Scientist: The target is 7,8-dihydroneopterin aldolase from Rikenellaceae: MIIELENIELYARHGCYDLEKVVGGRFRVDAEVEVCSPETDRAAEEDNVCGLVNYLDLVTIVEEQMAITSNTIEHAALRIADAMRAHSQAVTSVKVRVSKLAPPTGGKMERVSVVVKK

The starting design is a 72-residue minibinder: GEEEMVIAMYIEALKEILSDETYERIMQAVEAYGNITYSQFMIIIEENLDEETFERVMELMREEAEELLAQQ

Co-folded model of the target and the binder:
Amino acid sequence: MIIELENIELYARHGCYDLEKVVGGRFRVDAEVEVCSPETDRAAEEDNVCGLVNYLDLVTIVEEQMAITSNTIEHAALRIADAMRAHSQAVTSVKVRVSKLAPPTGGKMERVSVVVKK
Amino acid sequence: GEEEMVIAMYIEALKEILSDETYERIMQAVEAYGNITYSQFMIIIEENLDEETFERVMELMREEAEELLAQQ
């Protein structure tokens, strides 16, 4: 089964410029988490919430990792992916997208995104 | 730490731009959190200010941050 986290919007202070680390900005995180194990299959079949991977724990991982200031969104994305991959033995793959909204460029741009797969 | 310092700088920017009434209303919402995070704080002010006022706060914060960094 796949757990999809879509449009997690938050403020964070990522960037290689010191101004970005002080002022901060708006980010979006999306994730796809593949879960495959006999325990989670049985929990889903039996309607047993205690045996499932809790998506609220995955949201908490995003919030905690994005609160740690990074020089690059690549690094933030890798930390989230690693933490989600390690969250449970039932997690078999992770895809994380970290987007910086309205990035400071010479022109208008809605977002720049980095996608990490683990 | 740094997060608390950043929040404090934003609070000073709010106090400079907002009426006393609006400032006190926002600070009541902030204080209700107890240990508010930077992200929670920013969401509160974005949700409680119109877009123009929020952009003025962001512009002032950028100016204050530039002054702080120039001292280093």

Where do they meet?

Colleague: The site runs from the target's Leu10, Tyr11 and Ala12 on a strand, through Arg13 in a loop, to the helical Asp18, Leu19, Val22 and Val23, then Gly24 in a loop. The binder faces it with helices 1, 3 and 4. All structures and binding outcomes here come from computed predictions, not measurements. Each design is compared with the reference, the best so far.

Scientist: What happens with Glu2 to Arg, Glu3 to Asn and Ser39 to Thr in the binder?

Colleague: That design ranks far lower, with no reliable placement on the target. In the reference, both helix 1 glutamates only graze the target's Arg13, while Ser39 in helix 3 rests against Tyr11 and hydrogen bonds to its backbone. Losing negative charge near Arg13 could hurt, as could threonine's extra methyl.

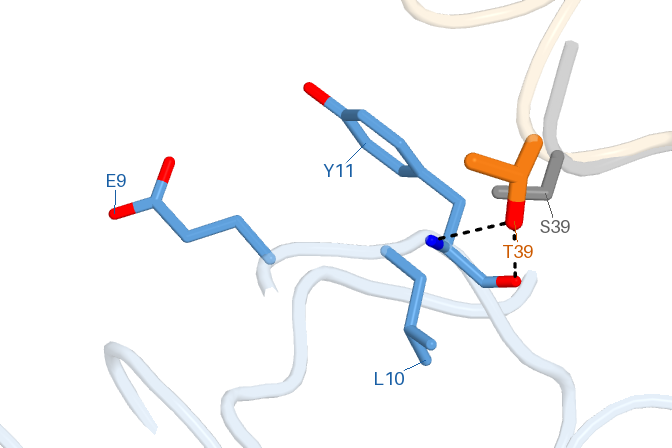
Binder Ser39 to Thr beside target Glu9, Leu10 and Tyr11, with the old side chain gray, the new one orange and target residues blue. Here and below, any dashes link polar atoms that lie close in one sampled model; some don't hold up in repeat predictions, and the text doesn't count them.

Scientist: And Met5 to Glu, Ser39 to Thr and Glu46 to Asp?

Colleague: Far lower too. Position 5 has no stable contact either way. Thr39 keeps the backbone hydrogen bond but stops packing against the target's Tyr11. In helix 3, the shorter Asp46 still packs and hydrogen bonds with Tyr11 but loses the salt bridge to the target's Arg26. Threonine appears in both poor designs, making it a suspect, though it is never tested alone.

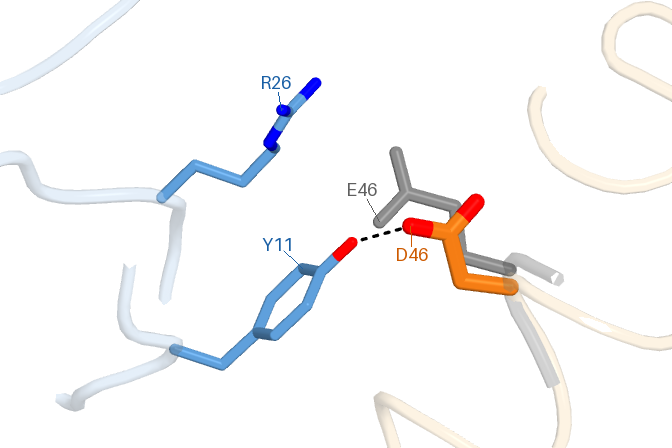
Binder Glu46 to Asp, with target Tyr11 and Arg26.

Scientist: How about Tyr38 to Phe, Ile43 to Leu and Leu69 to Phe?

Colleague: The ranking is essentially unchanged. Without its hydroxyl, the helix 3 ring at 38 gives up a hydrogen bond to the backbone of target Val23, but still covers Tyr11, Ala12 and Arg13 and adds Gly24. Leu43 meets Tyr11 as isoleucine does. Phe69 in helix 4 keeps target Asp18 and trades Leu19 for Val22. These swaps may each be tolerated, or may offset one another.

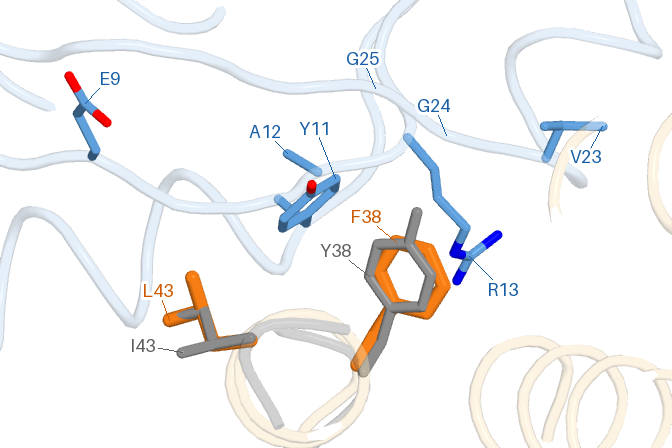
Binder Tyr38 to Phe and Ile43 to Leu, with target Tyr11, Ala12, Arg13, Val23 and Gly24.

Scientist: What do Glu2 to Thr and Glu66 to Phe do?

Colleague: They rank lower. Position 2 remains marginal. Glu66 in helix 4 lies against the target's Leu19, whereas phenylalanine hardly reaches it. The binder's Arg62 also leaves Leu19 for Val23, and its Leu69 picks up Val22. Thinner coverage of Leu19 may contribute; a more hydrophobic side chain does not guarantee closer packing.

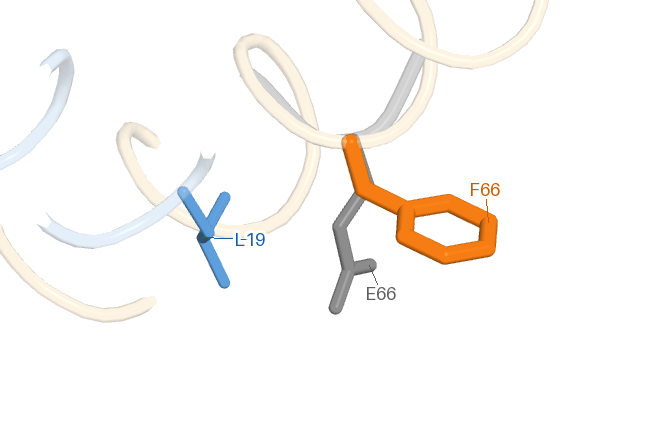
Binder Glu66 to Phe, with target Leu19.

Scientist: Suppose we take Tyr38 to Trp, Met42 to Tyr and Phe54 to Val?

Colleague: The design falls far below the reference, and its position on the target is uncertain. All three original residues pack around the target's Tyr11, with Phe54 reaching from helix 4. Enlarging two and shrinking the third plausibly spoils that fit.

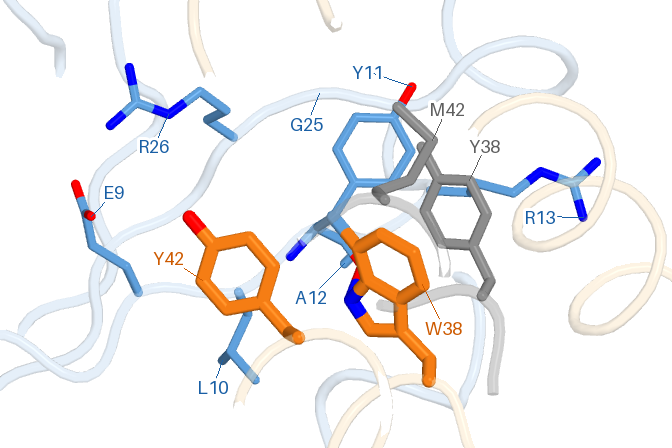
Binder Tyr38 to Trp and Met42 to Tyr, with target residues including Tyr11, Ala12 and Arg13.

Scientist: What about Tyr38 to Phe, Ser39 to Asn and Met61 to Ala?

Colleague: This one ranks lower. Phe38 again exchanges its hydrogen bond for contact with target Gly24. Asn39 keeps the bond to the Tyr11 backbone and packs against Leu10 instead of Tyr11. Met61 in helix 4 covers the target's Val22 and Val23, while alanine only brushes Val23. The binder's Glu46 also loses its salt bridge. The lost hydrophobic bulk is a plausible cause, but is not isolated.

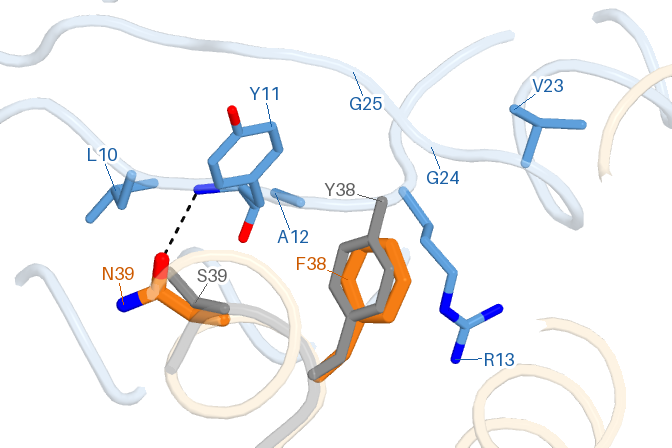
Binder Tyr38 to Phe and Ser39 to Asn, with target Leu10, Tyr11, Ala12, Arg13, Val23 and Gly24.

Scientist: And Phe54 to Tyr with Arg62 to Glu?

Colleague: It ranks much lower, without a dependable bound arrangement. Phe54 normally meets the target's Tyr11, and Arg62 in helix 4 lies along Leu19. An added hydroxyl may be awkward in that packing, and glutamate both shortens the side chain and reverses its charge.

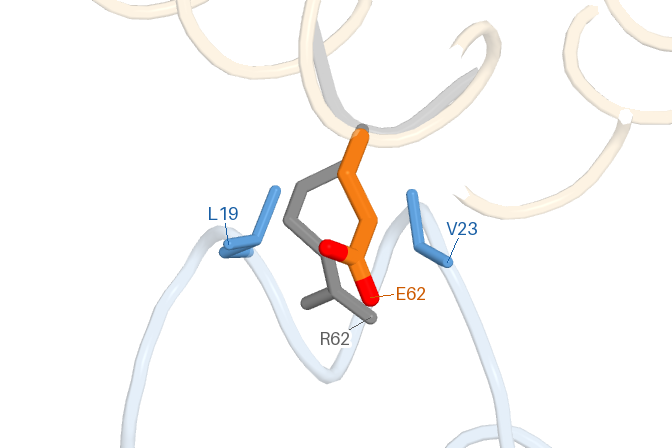
Binder Arg62 to Glu, with target Leu19 and Val23.

Scientist: How do Val6 to Asp, Tyr10 to Phe and Arg62 to Glu fare?

Colleague: Far lower, and no convincing complex emerges. In helix 1, Val6 packs against the target's Arg13 and Val22, and Tyr10 hydrogen bonds to the Val23 backbone. Aspartate puts charge at a largely nonpolar contact, phenylalanine cannot make that bond, and Glu62 recurs. Any of these could be responsible.

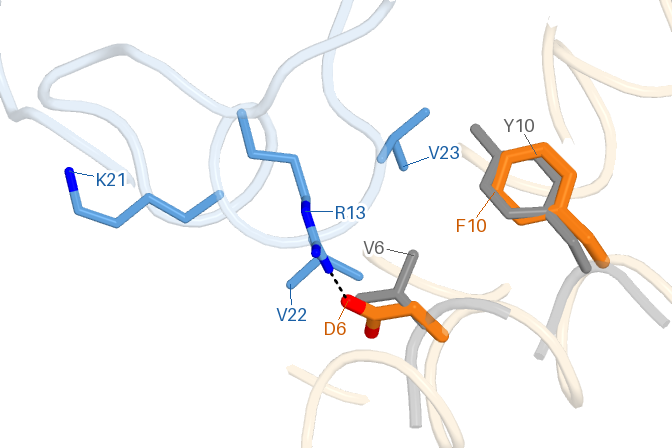
Binder Val6 to Asp and Tyr10 to Phe, with target Arg13, Lys21, Val22 and Val23.

Scientist: What of Tyr38 to Gln, Ser39 to Arg and Phe54 to Leu?

Colleague: The ranking is much lower, with the binding geometry unresolved. Two rings that pack on the target's Tyr11 disappear, and a long, charged side chain replaces the small serine at its backbone. That probably disrupts the fit along the strand.

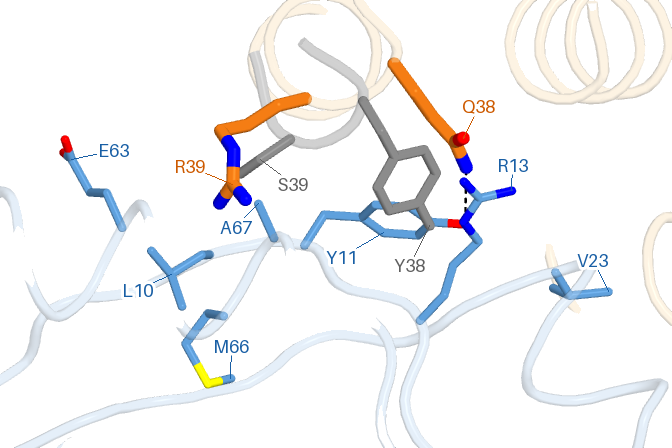
Binder Tyr38 to Gln and Ser39 to Arg, with target residues including Leu10, Tyr11, Arg13 and Val23.

Scientist: And Met42 to Leu with Glu66 to Asp?

Colleague: That pair ranks far lower. Leu42 still meets the target's Tyr11, but the shorter Asp66 scarcely touches Leu19. The binder's Arg62 moves from Leu19 to Val23, and Met61 loses Val22. Helix 4 may be seated less well, though the contacts do not fully explain so large a drop.

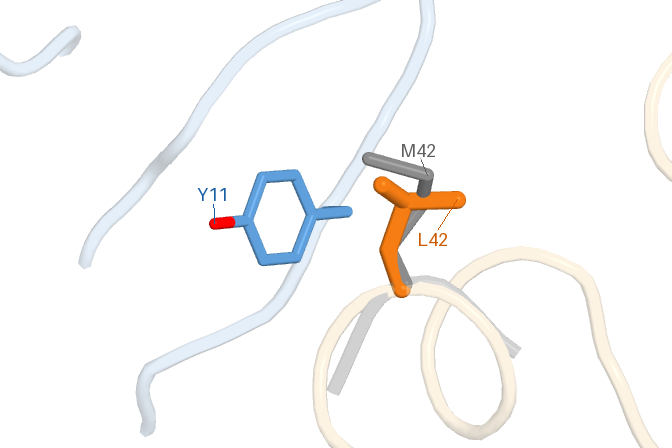
Binder Met42 to Leu, with target Tyr11.

Scientist: What comes of Tyr38 to Phe with Glu46 to Asp?

Colleague: It ranks higher and becomes the reference, carrying both changes forward. Phe38 keeps the strand contacts and adds target Gly24, losing the Val23 hydrogen bond. Asp46 holds Tyr11 without the Arg26 salt bridge. The binder's Arg62 shifts from Leu19 to Val23, and Met61 loses Val22, so those shifts cannot alone explain the previous drop. A nonpolar ring and a shorter acid may fit more snugly, but the contacts offer no clear reason for the gain.

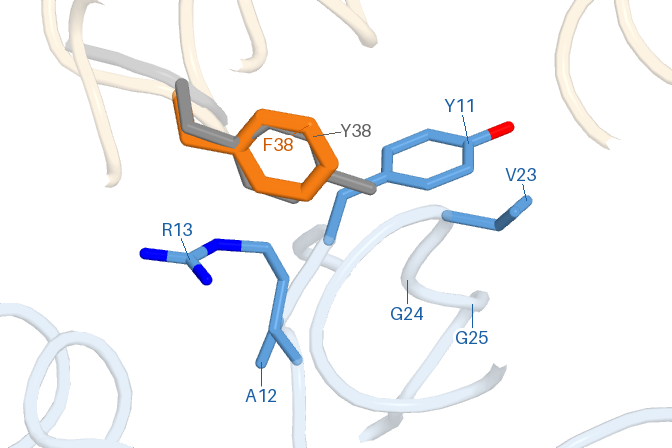
Binder Tyr38 to Phe, with target Tyr11, Ala12, Arg13, Val23 and Gly24.

Scientist: From there, how about Val6 to Leu and Ile43 to Arg?

Colleague: Far lower than the new reference, with no trustworthy placement. Leucine may crowd the spot where Val6 meets the target's Arg13 and Val22. Arginine brings length and charge where Ile43 offers a nonpolar surface to Tyr11.

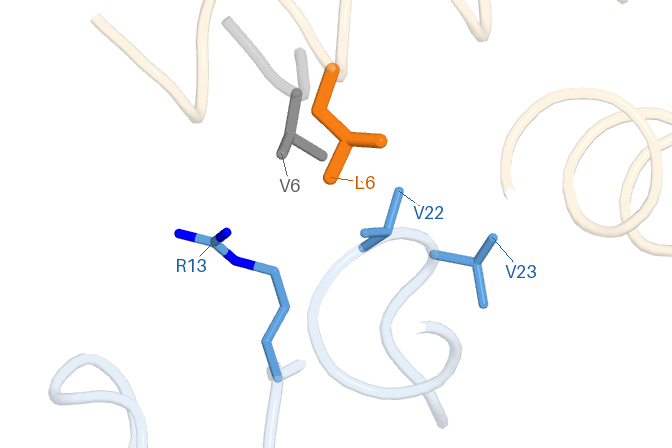
Binder Val6 to Leu, with target Arg13, Val22 and Val23.

Scientist: And Val6 to Thr, Phe38 to Glu and Arg62 to Lys?

Colleague: These rank much lower, leaving the complex ill defined. Glutamate removes the ring spanning the target's Tyr11, Ala12, Arg13 and Gly24, which seems the most drastic change. But threonine also adds polarity beside Val22, and lysine alters the side chain resting on Val23.

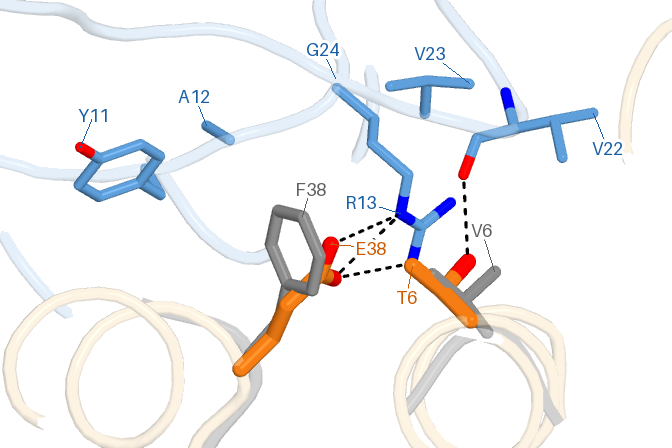
Binder Phe38 to Glu and Val6 to Thr, with target Tyr11, Ala12, Arg13, Val22, Val23 and Gly24.

Scientist: What about Ile43 to Val and Arg62 to Leu?

Colleague: The design ranks lower. Val43 still touches the target's Tyr11, and Leu62 reaches Leu19 as well as Val23, so the contacts do not explain it. Valine's smaller surface or the loss of arginine's charge might matter.

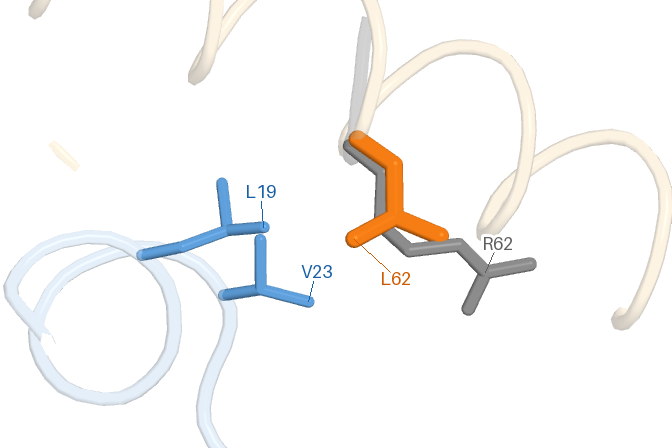
Binder Arg62 to Leu, with target Leu19 and Val23.

Scientist: And Glu3 to Asp, Arg62 to Gln and Glu66 to Asp?

Colleague: Lower than the reference. Asp3 gains a salt bridge to the target's Arg13, and Gln62 stays against Val23, but Asp66 again nearly loses Leu19. Every replacement at 66 loosens that contact and appears in a lower-ranking design, suggesting that glutamate's reach suits the spot.

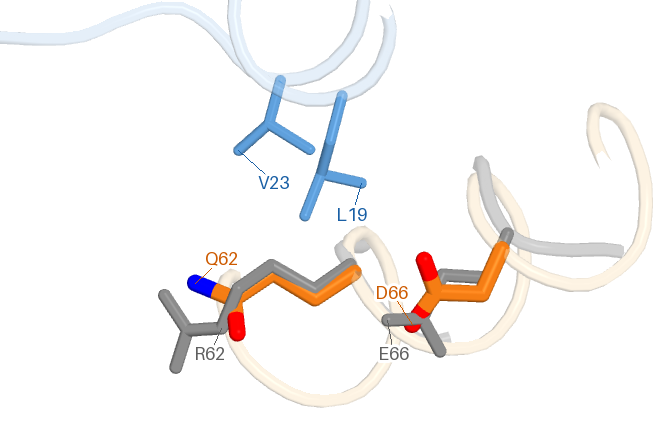
Binder Arg62 to Gln and Glu66 to Asp, with target Leu19 and Val23.

Scientist: How do Ile17 to Val, Ser39 to Asn and Leu68 to Trp compare?

Colleague: Together they rank higher, and all three are kept. Position 17 in helix 1 has no lasting target contact before or after. Trp68 in helix 4 just grazes the target's Val22, where leucine makes no stable contact. Asn39 preserves the Tyr11 backbone bond and shifts its packing from Tyr11 to Leu10. Reaching along the strand may help, but Asn39 also appears in the lower-ranking Ala61 design, so it cannot take sole credit.

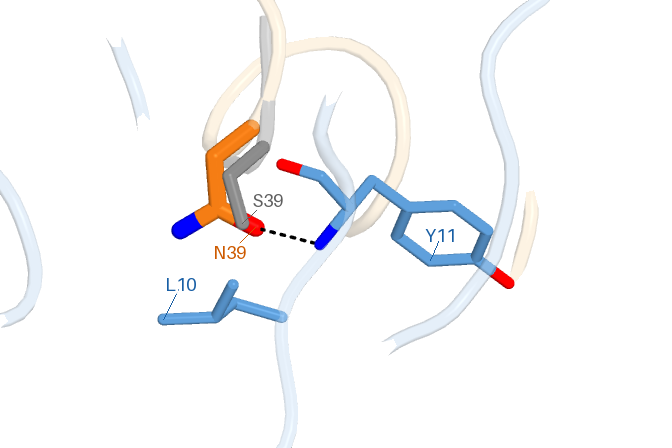
Binder Ser39 to Asn, with target Leu10 and Tyr11.

Scientist: Which design is best overall?

Colleague: That one, with Val17, Phe38, Asn39, Asp46 and Trp68. It ranks far higher than the start, and its interface is confidently predicted: GEEEMVIAMYIEALKEVLSDETYERIMQAVEAYGNITFNQFMIIIDENLDEETFERVMELMREEAEEWLAQQ

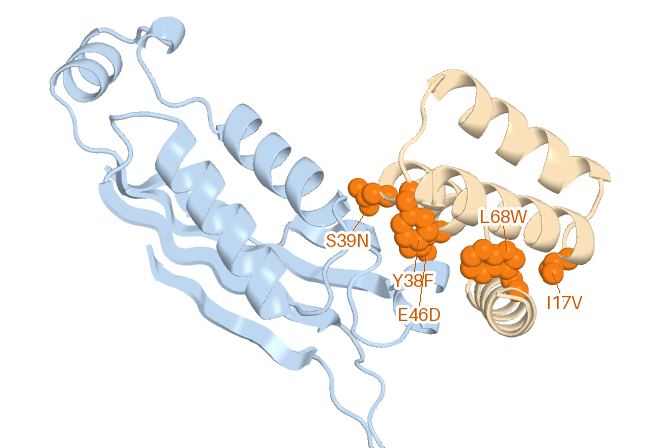
The final complex, with the target pale blue, the binder pale orange and side chains that differ from the start as orange spheres.

Scientist: So what does this target want from a binder?

Colleague: The predictions favor enclosing the target's Tyr11 with nonpolar side chains: the binder's Phe38, Met42, Ile43 and Phe54, with leucine apparently tolerable at 43. Two compact polar residues complete that patch, Asn39 bonding to the target backbone and Asp46 to Tyr11.

Over the target's Val22 and Val23, they favor the binder's small Val6 and Ala65, flexible Met9 and Met61, long Arg62, and Tyr10 for its backbone hydrogen bond. The binder's Glu66 and Leu69 cover the target's Leu19.

They disfavor designs with polar or larger residues at 6, tryptophan or nonaromatic residues at 38, threonine or arginine at 39, or replacements at 54, 62 and 66. Since the changes come in groups, these warnings are tentative for any single position. Overall, the predictions favor close packing and hydrogen bonds to the target backbone, while a salt bridge is neither required nor sufficient for a higher rank.